The target was exodeoxyribonuclease 7 small subunit.

Target sequence: MSEKINFETNIKELEEIVAKLEKNDIPLDESLKLFERGVMLSAQCNKLLDEAEQKVNVLLKKDGEMVEQDFLMEDGE

Starting binder sequence: SIFEALKQVIKIFAYVKFRIKKIIRKIAEKIDDDDDDESDKRQRIIKRAIDDFDSVFGKLDRLAEKLKKRS

Predicted starting complex, target first:
């Protein structure tokens, strides 16, 4: 459940990298290192998003099941 | 809460999405300086990066739609 902290840190650093690459005339080697760091942060976000999506899918699946099953069962919930 | 964290992430990524695409093109142009096998290797790194970012953006779009429907 520490996804919020990891996302915030990763995205903050990613935004800093983007800003540096946009504004600065950085030598090619340094630009590649910054970009590779950005790719690594993106991959970490992707993994965290997979975990978060699983949790959201479970929660939304339960809500969807309740709505559809409640309609068929007509419980007074 | 996972929903609030995801909403913040979606907003931040939407903010940087086009900037990331421009940077990818910039770096690809700089790598194109090199005529060697190293240029091919670095272009594969860029292609993988594009795929990774597209995956992230697609997941964020799906999650944003799910969160909008819920709220």
């Amino acid at each position: 459940m520490s996804e919020k902290i990891n996302f915030e840190t990763n995205i903050k650093e990613l935004e800093e990298i983007v800003a540096k690459l946009e504004k600065n005339d950085i030598p090619l080697d340094e630009s590649l290192k910054l970009f590779e760091r950005g790719v690594m942060l993106s991959a970490q976000c992707n993994k965290l998003l997979d975990e978060a999506e699983q949790k959201v899918n479970v929660l939304l699946k339960k809500d969807g099941e309740m709505v559809e099953q409640d309609f068929l069962m007509e419980d007074g919930e | 809460s996972i929903f609030e964290a995801l909403k913040q992430v979606i907003k931040i990524f939407a903010y940087v999405k086009f900037r990331i695409k421009k940077i990818i093109r910039k770096i690809a142009e700089k790598i194109d300086d090199d005529d060697d096998d190293e240029s091919d290797k670095r272009q594969r790194i860029i292609k993988r990066a594009i795929d990774d970012f597209d995956s992230v953006f697609g997941k964020l779009d799906r999650l944003a739609e799910k969160l909008k429907k819920r709220s």

Every binding outcome here was computed from the interface of a predicted structure, and nothing was measured.

The first design made the substitutions L6V+F13Y in the binder's first helix, where L6 lay against target A52 and F13 against target I11, L14 and C45. The pair was predicted to be tolerated, with no real change, and the starting sequence remained the baseline. V6 only grazed target A52, and Y13 had no consistent partner. The contacts did not explain why losing this packing cost so little.

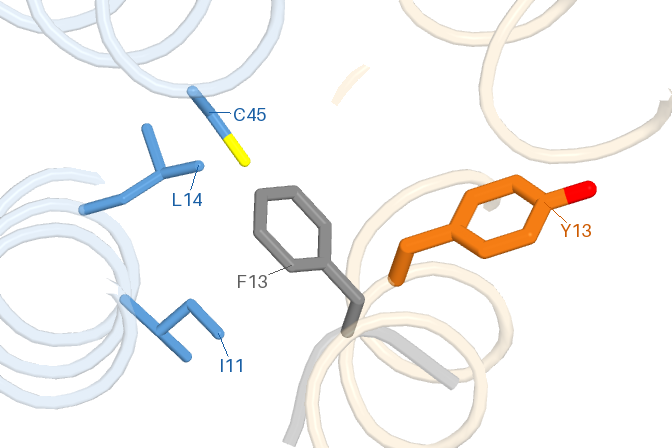
F13Y beside target I11, L14 and C45, with the old side chain gray, the new one orange and the target's residues blue. The close-ups each come from a single predicted structure, whose polar contacts are dashed; the description keeps to bonds found in a majority of the models.

F13L+R19E+F53N+L60E altered both binder helices. F13 had touched target I11, L14 and C45, R19 had formed salt bridges to target E15 and E22, and F53 and L60 had rested on target S42 and L49, respectively. This design was computed to be unfavorable. It could not be placed reliably on the target. Putting a glutamate opposite acidic residues while making nonpolar positions polar was a plausible cause, though no substitution was isolated.

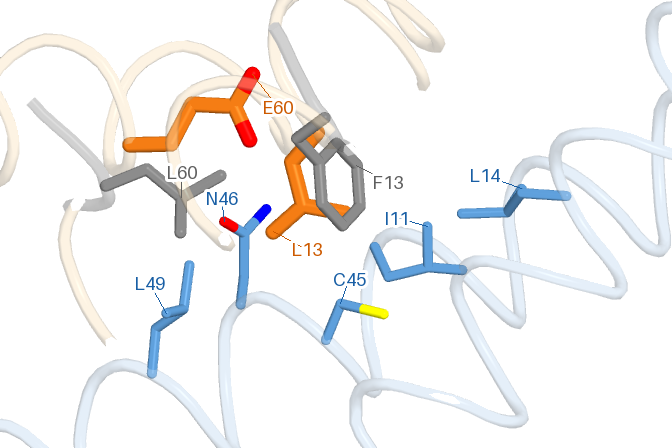
F13L and L60E with target I11, L14, C45, N46 and L49.

In F13Q+R70Y, the ring facing target I11, L14 and C45 was replaced, along with a second-helix arginine that touched target L60 and paired with target D63. The combination was predicted to diminish binding. The modelled complex was too uncertain to supply new contacts, but a polar glutamine may have been a poor match for that hydrophobic patch.

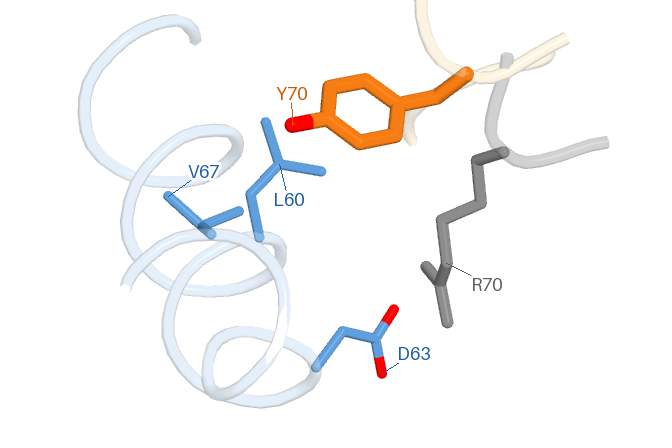
R70Y with target L60, D63 and V67.

D52P+K59E changed the second helix. Binder D52 had only brushed target V39, S42 and N46, whereas K59 had hydrogen-bonded to target N46, lain against L49 and formed a salt bridge with D50. These substitutions were predicted to be damaging, and no dependable binding geometry emerged. Proline, which lacks a backbone amide hydrogen, could have disturbed the helix, and the reversed charge could have repelled target D50.

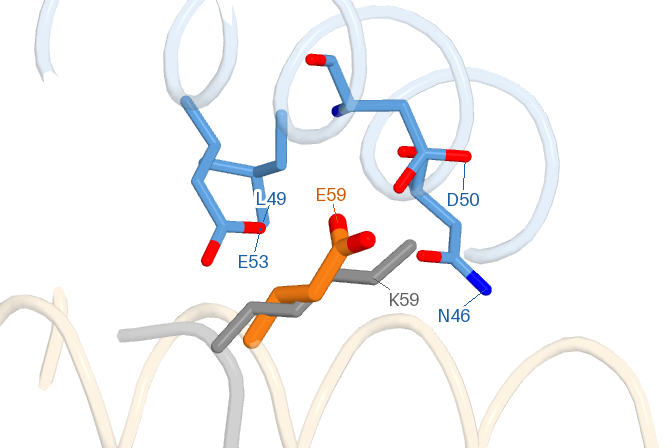
K59E, with the variant laid onto the earlier design's pose, near target N46, L49, D50 and E53.

Q8A+I24T shortened a first-helix glutamine that skimmed target K4 and an isoleucine that sat on target F35. The design was predicted to leave binding about the same and was not carried forward. T24 still met target F35, and binder F53 gained contact with target G38. Threonine is branched like isoleucine and retains a methyl group, which probably preserved enough packing.

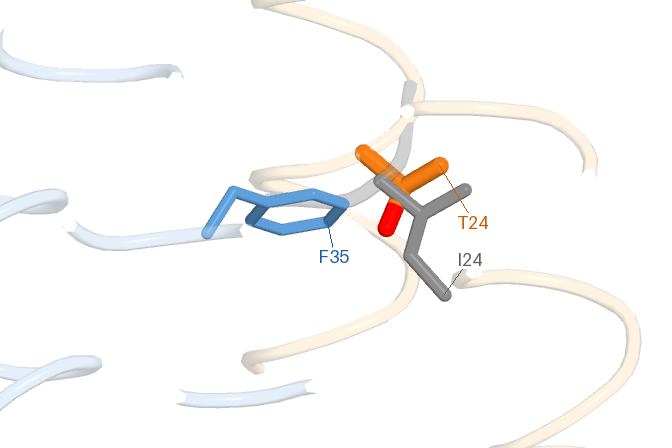
I24T beside target F35.

V16L+I46L introduced a leucine into each helix. Binder V16 had made no lasting contact, while I46 had leaned on target F35. Together the substitutions were predicted to boost binding, and this design became the baseline. L16 reached target L14, E15 and V18, L46 stayed on target F35, and binder K26 gained a hydrogen bond to target N24. Leucine's longer reach at position 16 seemed the likeliest explanation, although the changes were not tested separately.

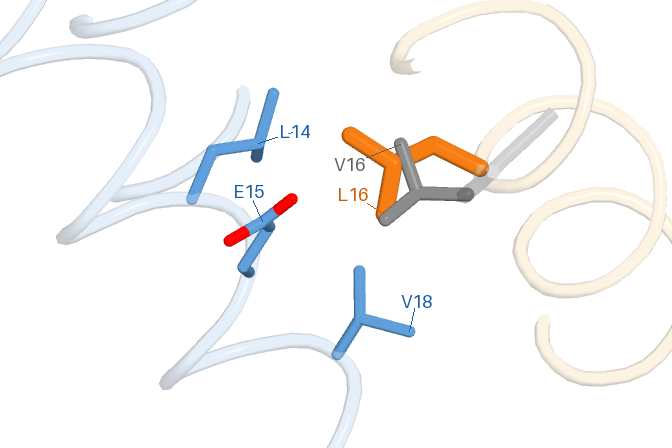
V16L with target L14, E15 and V18.

Next came I12T+R42N+S55K+V56D. In the baseline, I12 touched target I11, R42 lay on target L28 and L32 and paired with D29, S55 hydrogen-bonded to target N46, and V56 sat against target S42 and N46. The set was computed to be unfavorable. T12 kept its partner and D56 hydrogen-bonded to target S42 and N46, but N42 retained only target L32 and K55 made no stable contact. Binder I23 also left target F35. The new hydrogen bonds apparently did not offset the lost packing and salt bridge.

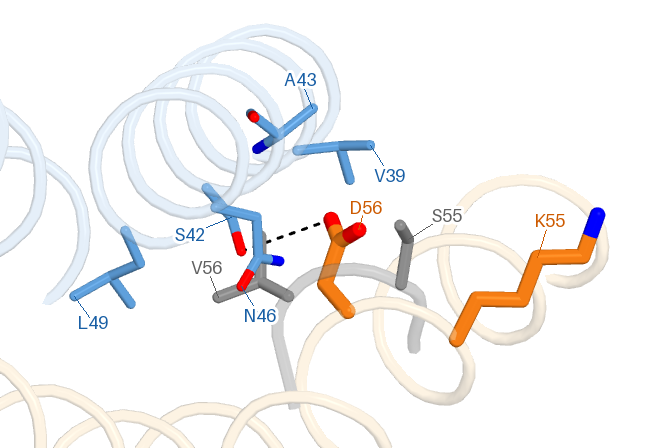
V56D and S55K with target V39, S42, A43, N46 and L49.

F13M+I45L exchanged nonpolar residues at binder F13, which faced target I11, L14 and C45, and at I45, which met target E36 from the second helix. Both changes together were predicted to be tolerated, without a gain, so the baseline stood. M13 kept target I11 and L14, L45 added target L32, and binder R19 gained a salt bridge to target E15. Flexible methionine could presumably cover much of the surface that the ring had covered.

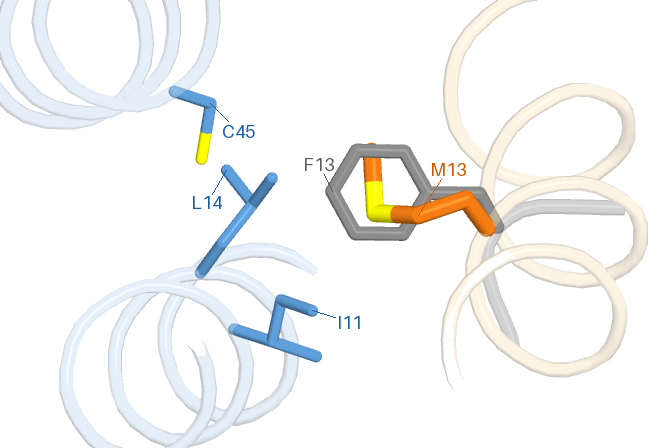
F13M with target I11, L14 and C45.

V9K+I10L+I20L+I23Q reworked the first helix. V9 had touched target F7 and I11, I10 had lacked a regular partner, I20 had met target V18, and I23 had contacted target V18, L21, E22 and F35. The design was predicted to be advantageous, and all four substitutions entered the baseline. L10 now reached target L49, L20 spanned target V18, F35 and G38, and binder F13 added target S42 and L49. K9 kept only target F7, and Q23 only target L21 and E22. The leucines may have improved the central hydrophobic fit enough to outweigh losses elsewhere, but the credit belonged to the group.

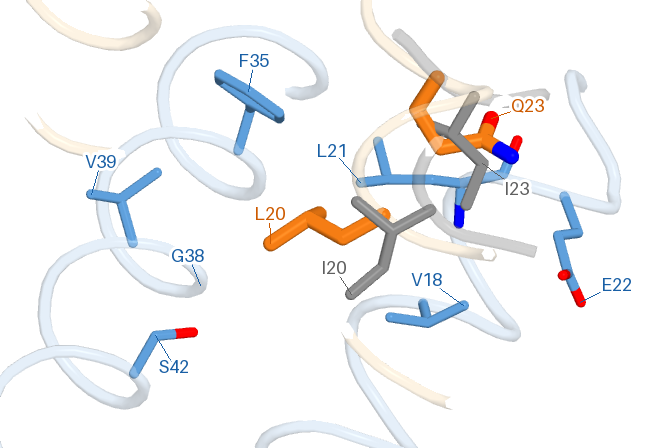
I20L and I23Q with target V18, L21, E22, F35 and G38.

F13A+L16I+Q23S+L46M involved four interface residues. Binder F13 now contacted target I11, L14, S42, C45 and L49, L16 met target I11, L14 and E15, Q23 met target L21 and E22, and L46 met target F35. This combination was predicted to diminish binding. A13 fell out of steady contact and S23 lost target E22, while I16 kept its partners and M46 added target L32. Shrinking positions 13 and 23 probably left the interface less well filled.

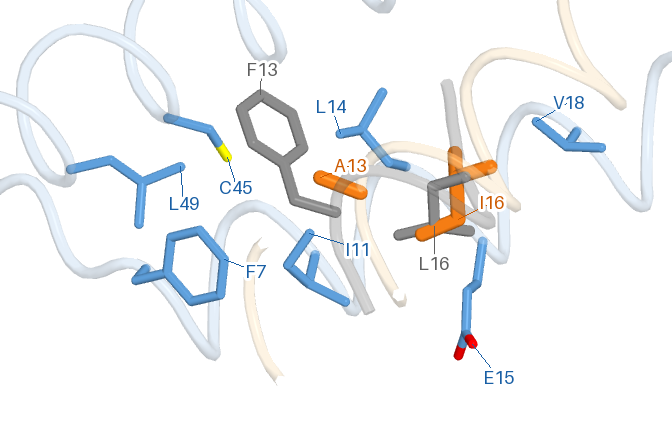
L16I and F13A with target F7, I11, L14, E15, V18, C45 and L49.

R42K+F53R lay in the second helix, where R42 touched target L28 and L32 and paired with D29, and F53 rested on target V39. The pair was computed to be unfavorable. Both new residues kept the same partners, and binder K30 moved its hydrogen bond from target N24 to S31, so the contacts offered little explanation. One possibility was the cost of placing a charge against nonpolar target V39.

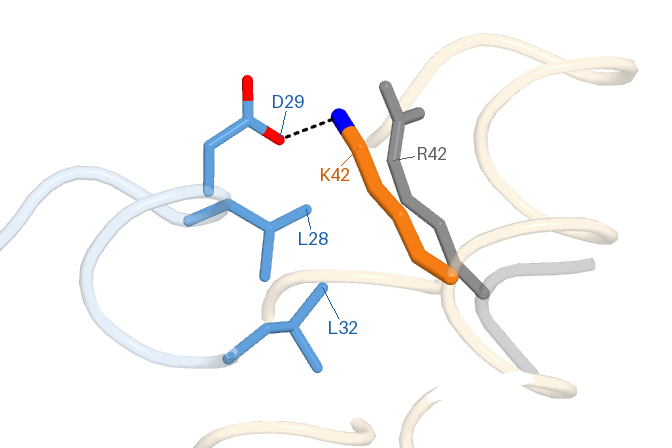
R42K with target L28, D29 and L32.

D52W+K69Y put aromatic rings on the second helix, replacing an aspartate that scarcely reached target V39 and a lysine with no persistent contact. The change was computed to be neutral and was not kept. W52 lay across target V39, M40 and A43, and Y69 found no steady partner. Binder L6 lost target V56 and binder R62 lost its salt bridge to target E53, which may have cancelled any benefit from the added packing.

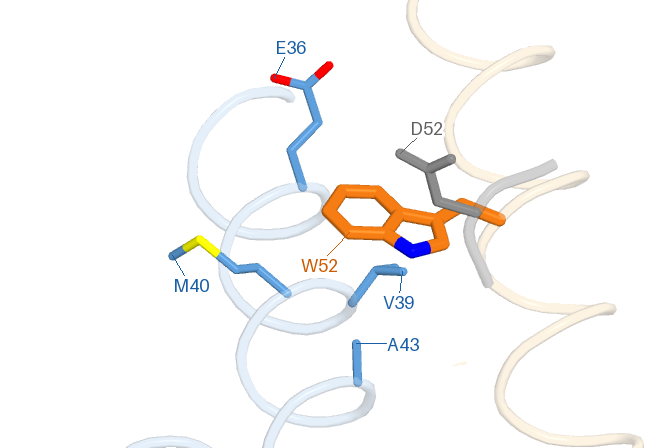
D52W with target E36, V39, M40 and A43.

In K9N+Q23N+L46A+K69R, the outgoing K9 had touched target F7, Q23 target L21 and E22, and L46 target F35, while K69 had no regular partner. The design was predicted to be severely damaging. N9 kept its contact and R69 remained unengaged, but N23 lost target E22, and A46 left target F35 and merely grazed L32. Removing leucine's bulk beside the target's aromatic ring was a likely contributor, perhaps compounded by the shorter amide at position 23.

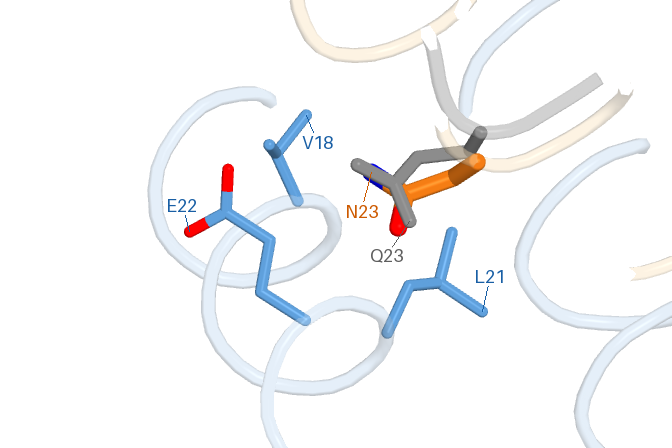
Q23N with target V18, L21 and E22.

K30V+F53P+L60R+K69R followed. Binder K30 had hydrogen-bonded to target N24 and touched L28, F53 had lain on target V39, binder L60 had brushed target N46 and L49, and K69 had been largely free. The substitutions were predicted to diminish binding. V30 kept only target L28, and neither P53 nor R69 held a contact. R60 formed salt bridges to target D50 and E53 and a hydrogen bond to the backbone of target L49. A proline within the second helix may have outweighed those gains.

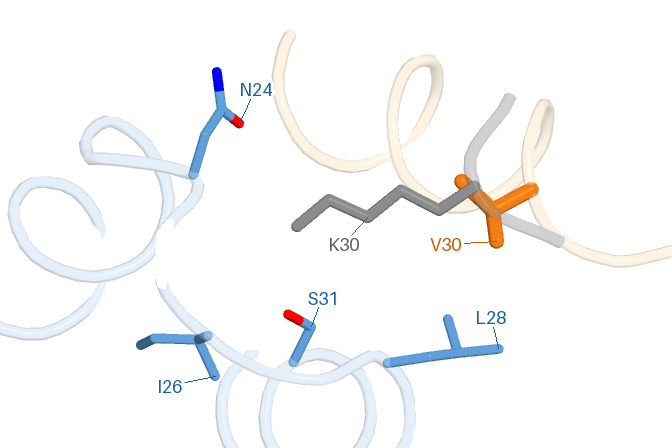
K30V with target N24, I26, L28 and S31.

L6S+K30E+L46F+F57Y was spread across both helices. L6 had contacted target A52 and V56, K30 target N24 and L28, L46 target F35, and F57 target S42. This design was computed to be strongly unfavorable, and its position on the target was left unresolved. Lost hydrophobic surface at position 6, charge reversal at 30 and crowding at 46 or 57 were all possible causes.

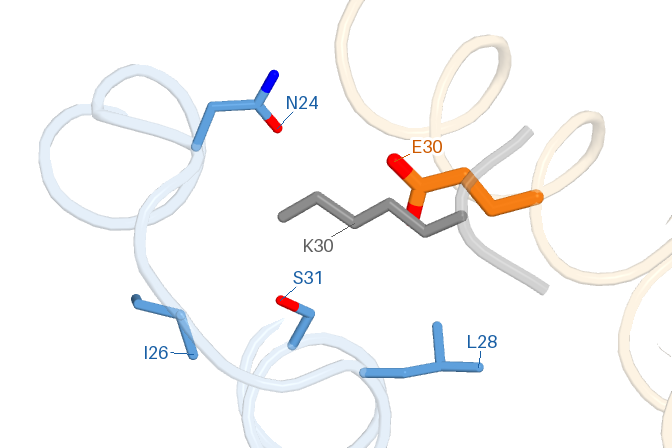
K30E with target N24, I26, L28 and S31.

Q23R+A49K placed long, positive side chains where binder Q23 had met target L21 and E22 and binder A49 had sat against target F35. It was predicted to diminish binding sharply. No trustworthy arrangement of the complex was obtained. Since even alanine's methyl group had reached target F35, there was probably little room for a lysine, although the arginine could also have contributed.

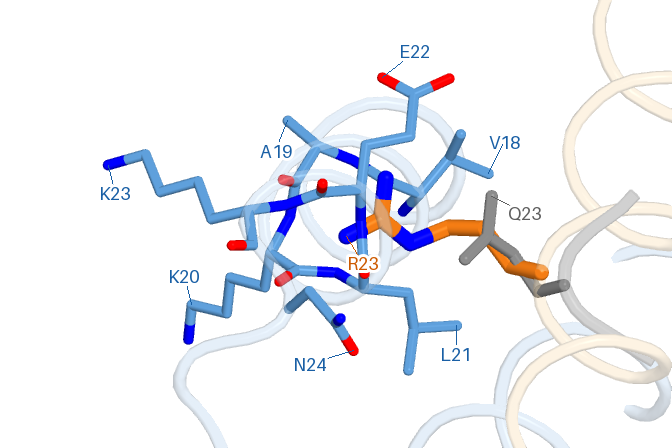
Q23R, with the variant laid onto the earlier design's pose, near target V18, L21, E22, K23 and N24.

V56D+R70L altered the second helix, where binder V56 lay against target S42, A43 and N46, and R70 touched target L60 and paired with D63. The pair was computed to be favorable and was adopted into the baseline. D56 hydrogen-bonded to target N46, L70 settled against target V56, L59 and L60, and binder K17 gained a hydrogen bond to target S42. Leucine plausibly suited that nonpolar patch better than arginine had. V56D had also appeared in an unfavorable design, so its own contribution remained uncertain.

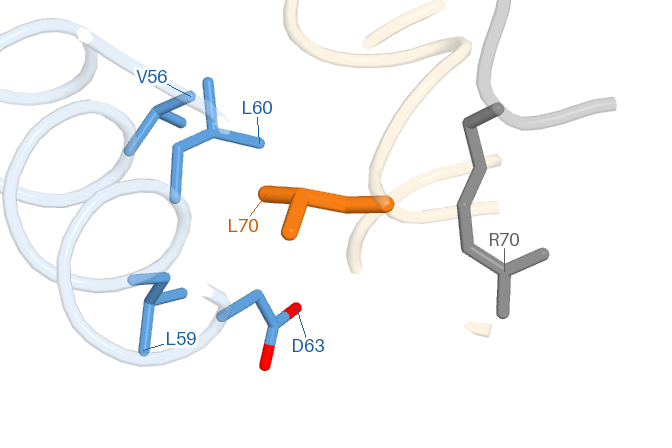
R70L, with the old binder laid onto the new pose, beside target V56, L59, L60 and D63.

I45Y+A49M enlarged two binder residues a helical turn apart, both of which had rested on target F35. The result was predicted to be highly damaging. Y45 only skimmed target E36, M49 contacted target F35 and E36, and binder K17 lost its hydrogen bond to target S42. The extra bulk may have shifted a closely fitted interface, even though binder L20 and L46 gained packing.

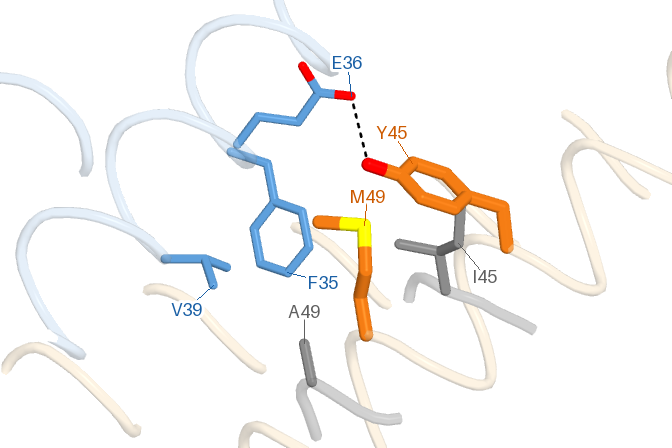
A49M and I45Y with target F35, E36 and V39.

A49M+R62K again replaced the alanine against target F35, this time alongside a conservative change at an arginine with no stable target contact. The design was computed to be strongly unfavorable. M49 touched target F35 and E36 while K62 stayed unengaged. Binder I45 lost target F35, K17 lost its hydrogen bond to target S42, and K9 lost its salt bridge to target E8. Every design that enlarged position 49 had fared far worse than its baseline, suggesting a tight space, although none changed that residue alone.

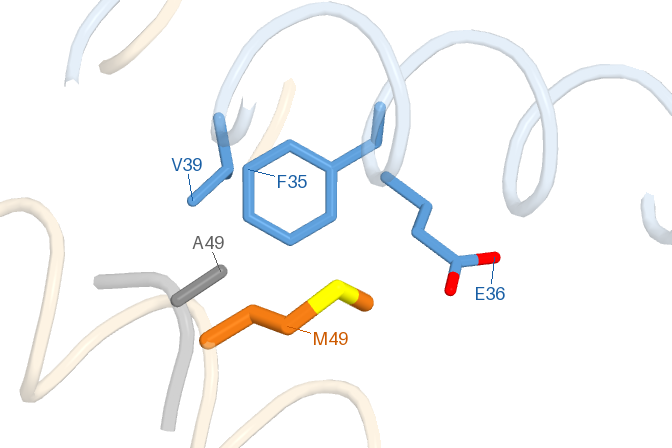
A49M, with the old binder laid onto the new pose, near target F35, E36 and V39.

The best design overall carried V9K+I10L+V16L+I20L+I23Q+I46L+V56D+R70L. It had a confidently modelled interface and was predicted to bind far better than the starting design.

Final binder sequence: SIFEALKQKLKIFAYLKFRLKKQIRKIAEKIDDDDDDESDKRQRILKRAIDDFDSDFGKLDRLAEKLKKLS

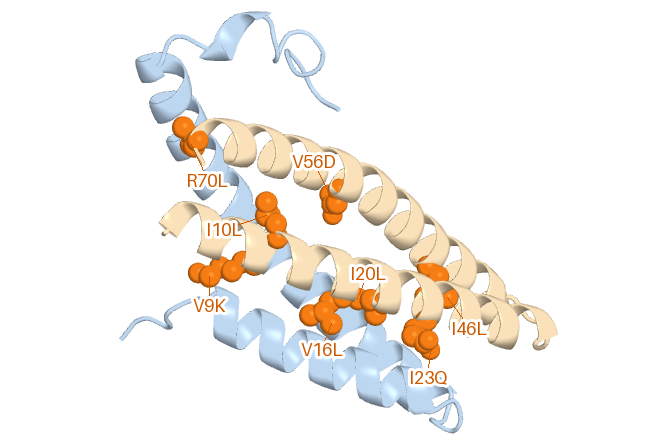
The whole final complex, with the target pale blue, the binder pale orange and the side chains that differ from the start as orange spheres.

Against this target, the predictions favored a long hydrophobic face with polar contacts alongside it. On the binder's first helix, that meant leucines at 10, 16 and 20, reaching target L49, the I11 and L14 patch, and V18, respectively. Position 13 suited a large, mostly nonpolar residue: phenylalanine packed broadly, tyrosine and methionine were tolerated, and leucine, glutamine and alanine appeared only in unfavorable combinations. Around target F35, the favored arrangement was aliphatic binder I24, I45 and L46 with a small alanine at 49. Farther along the second helix, the best design kept F53 and placed a leucine at 70 against target V56, L59 and L60.

The favored polar residues included binder R19 opposite target E15 and E22, K9 opposite target E8, and K66 opposite target E53. Binder K17 and D56 hydrogen-bonded to target S42 and N46, respectively, and Q23 was long enough to reach both target L21 and E22. Because substitutions always came in groups, the lessons for single positions remained inferences. The predictions argued most clearly against bulk at binder position 49, and also against trimming 13 or 46 to alanine, putting proline within the second helix, making 53 polar, or setting acidic side chains opposite the target's own.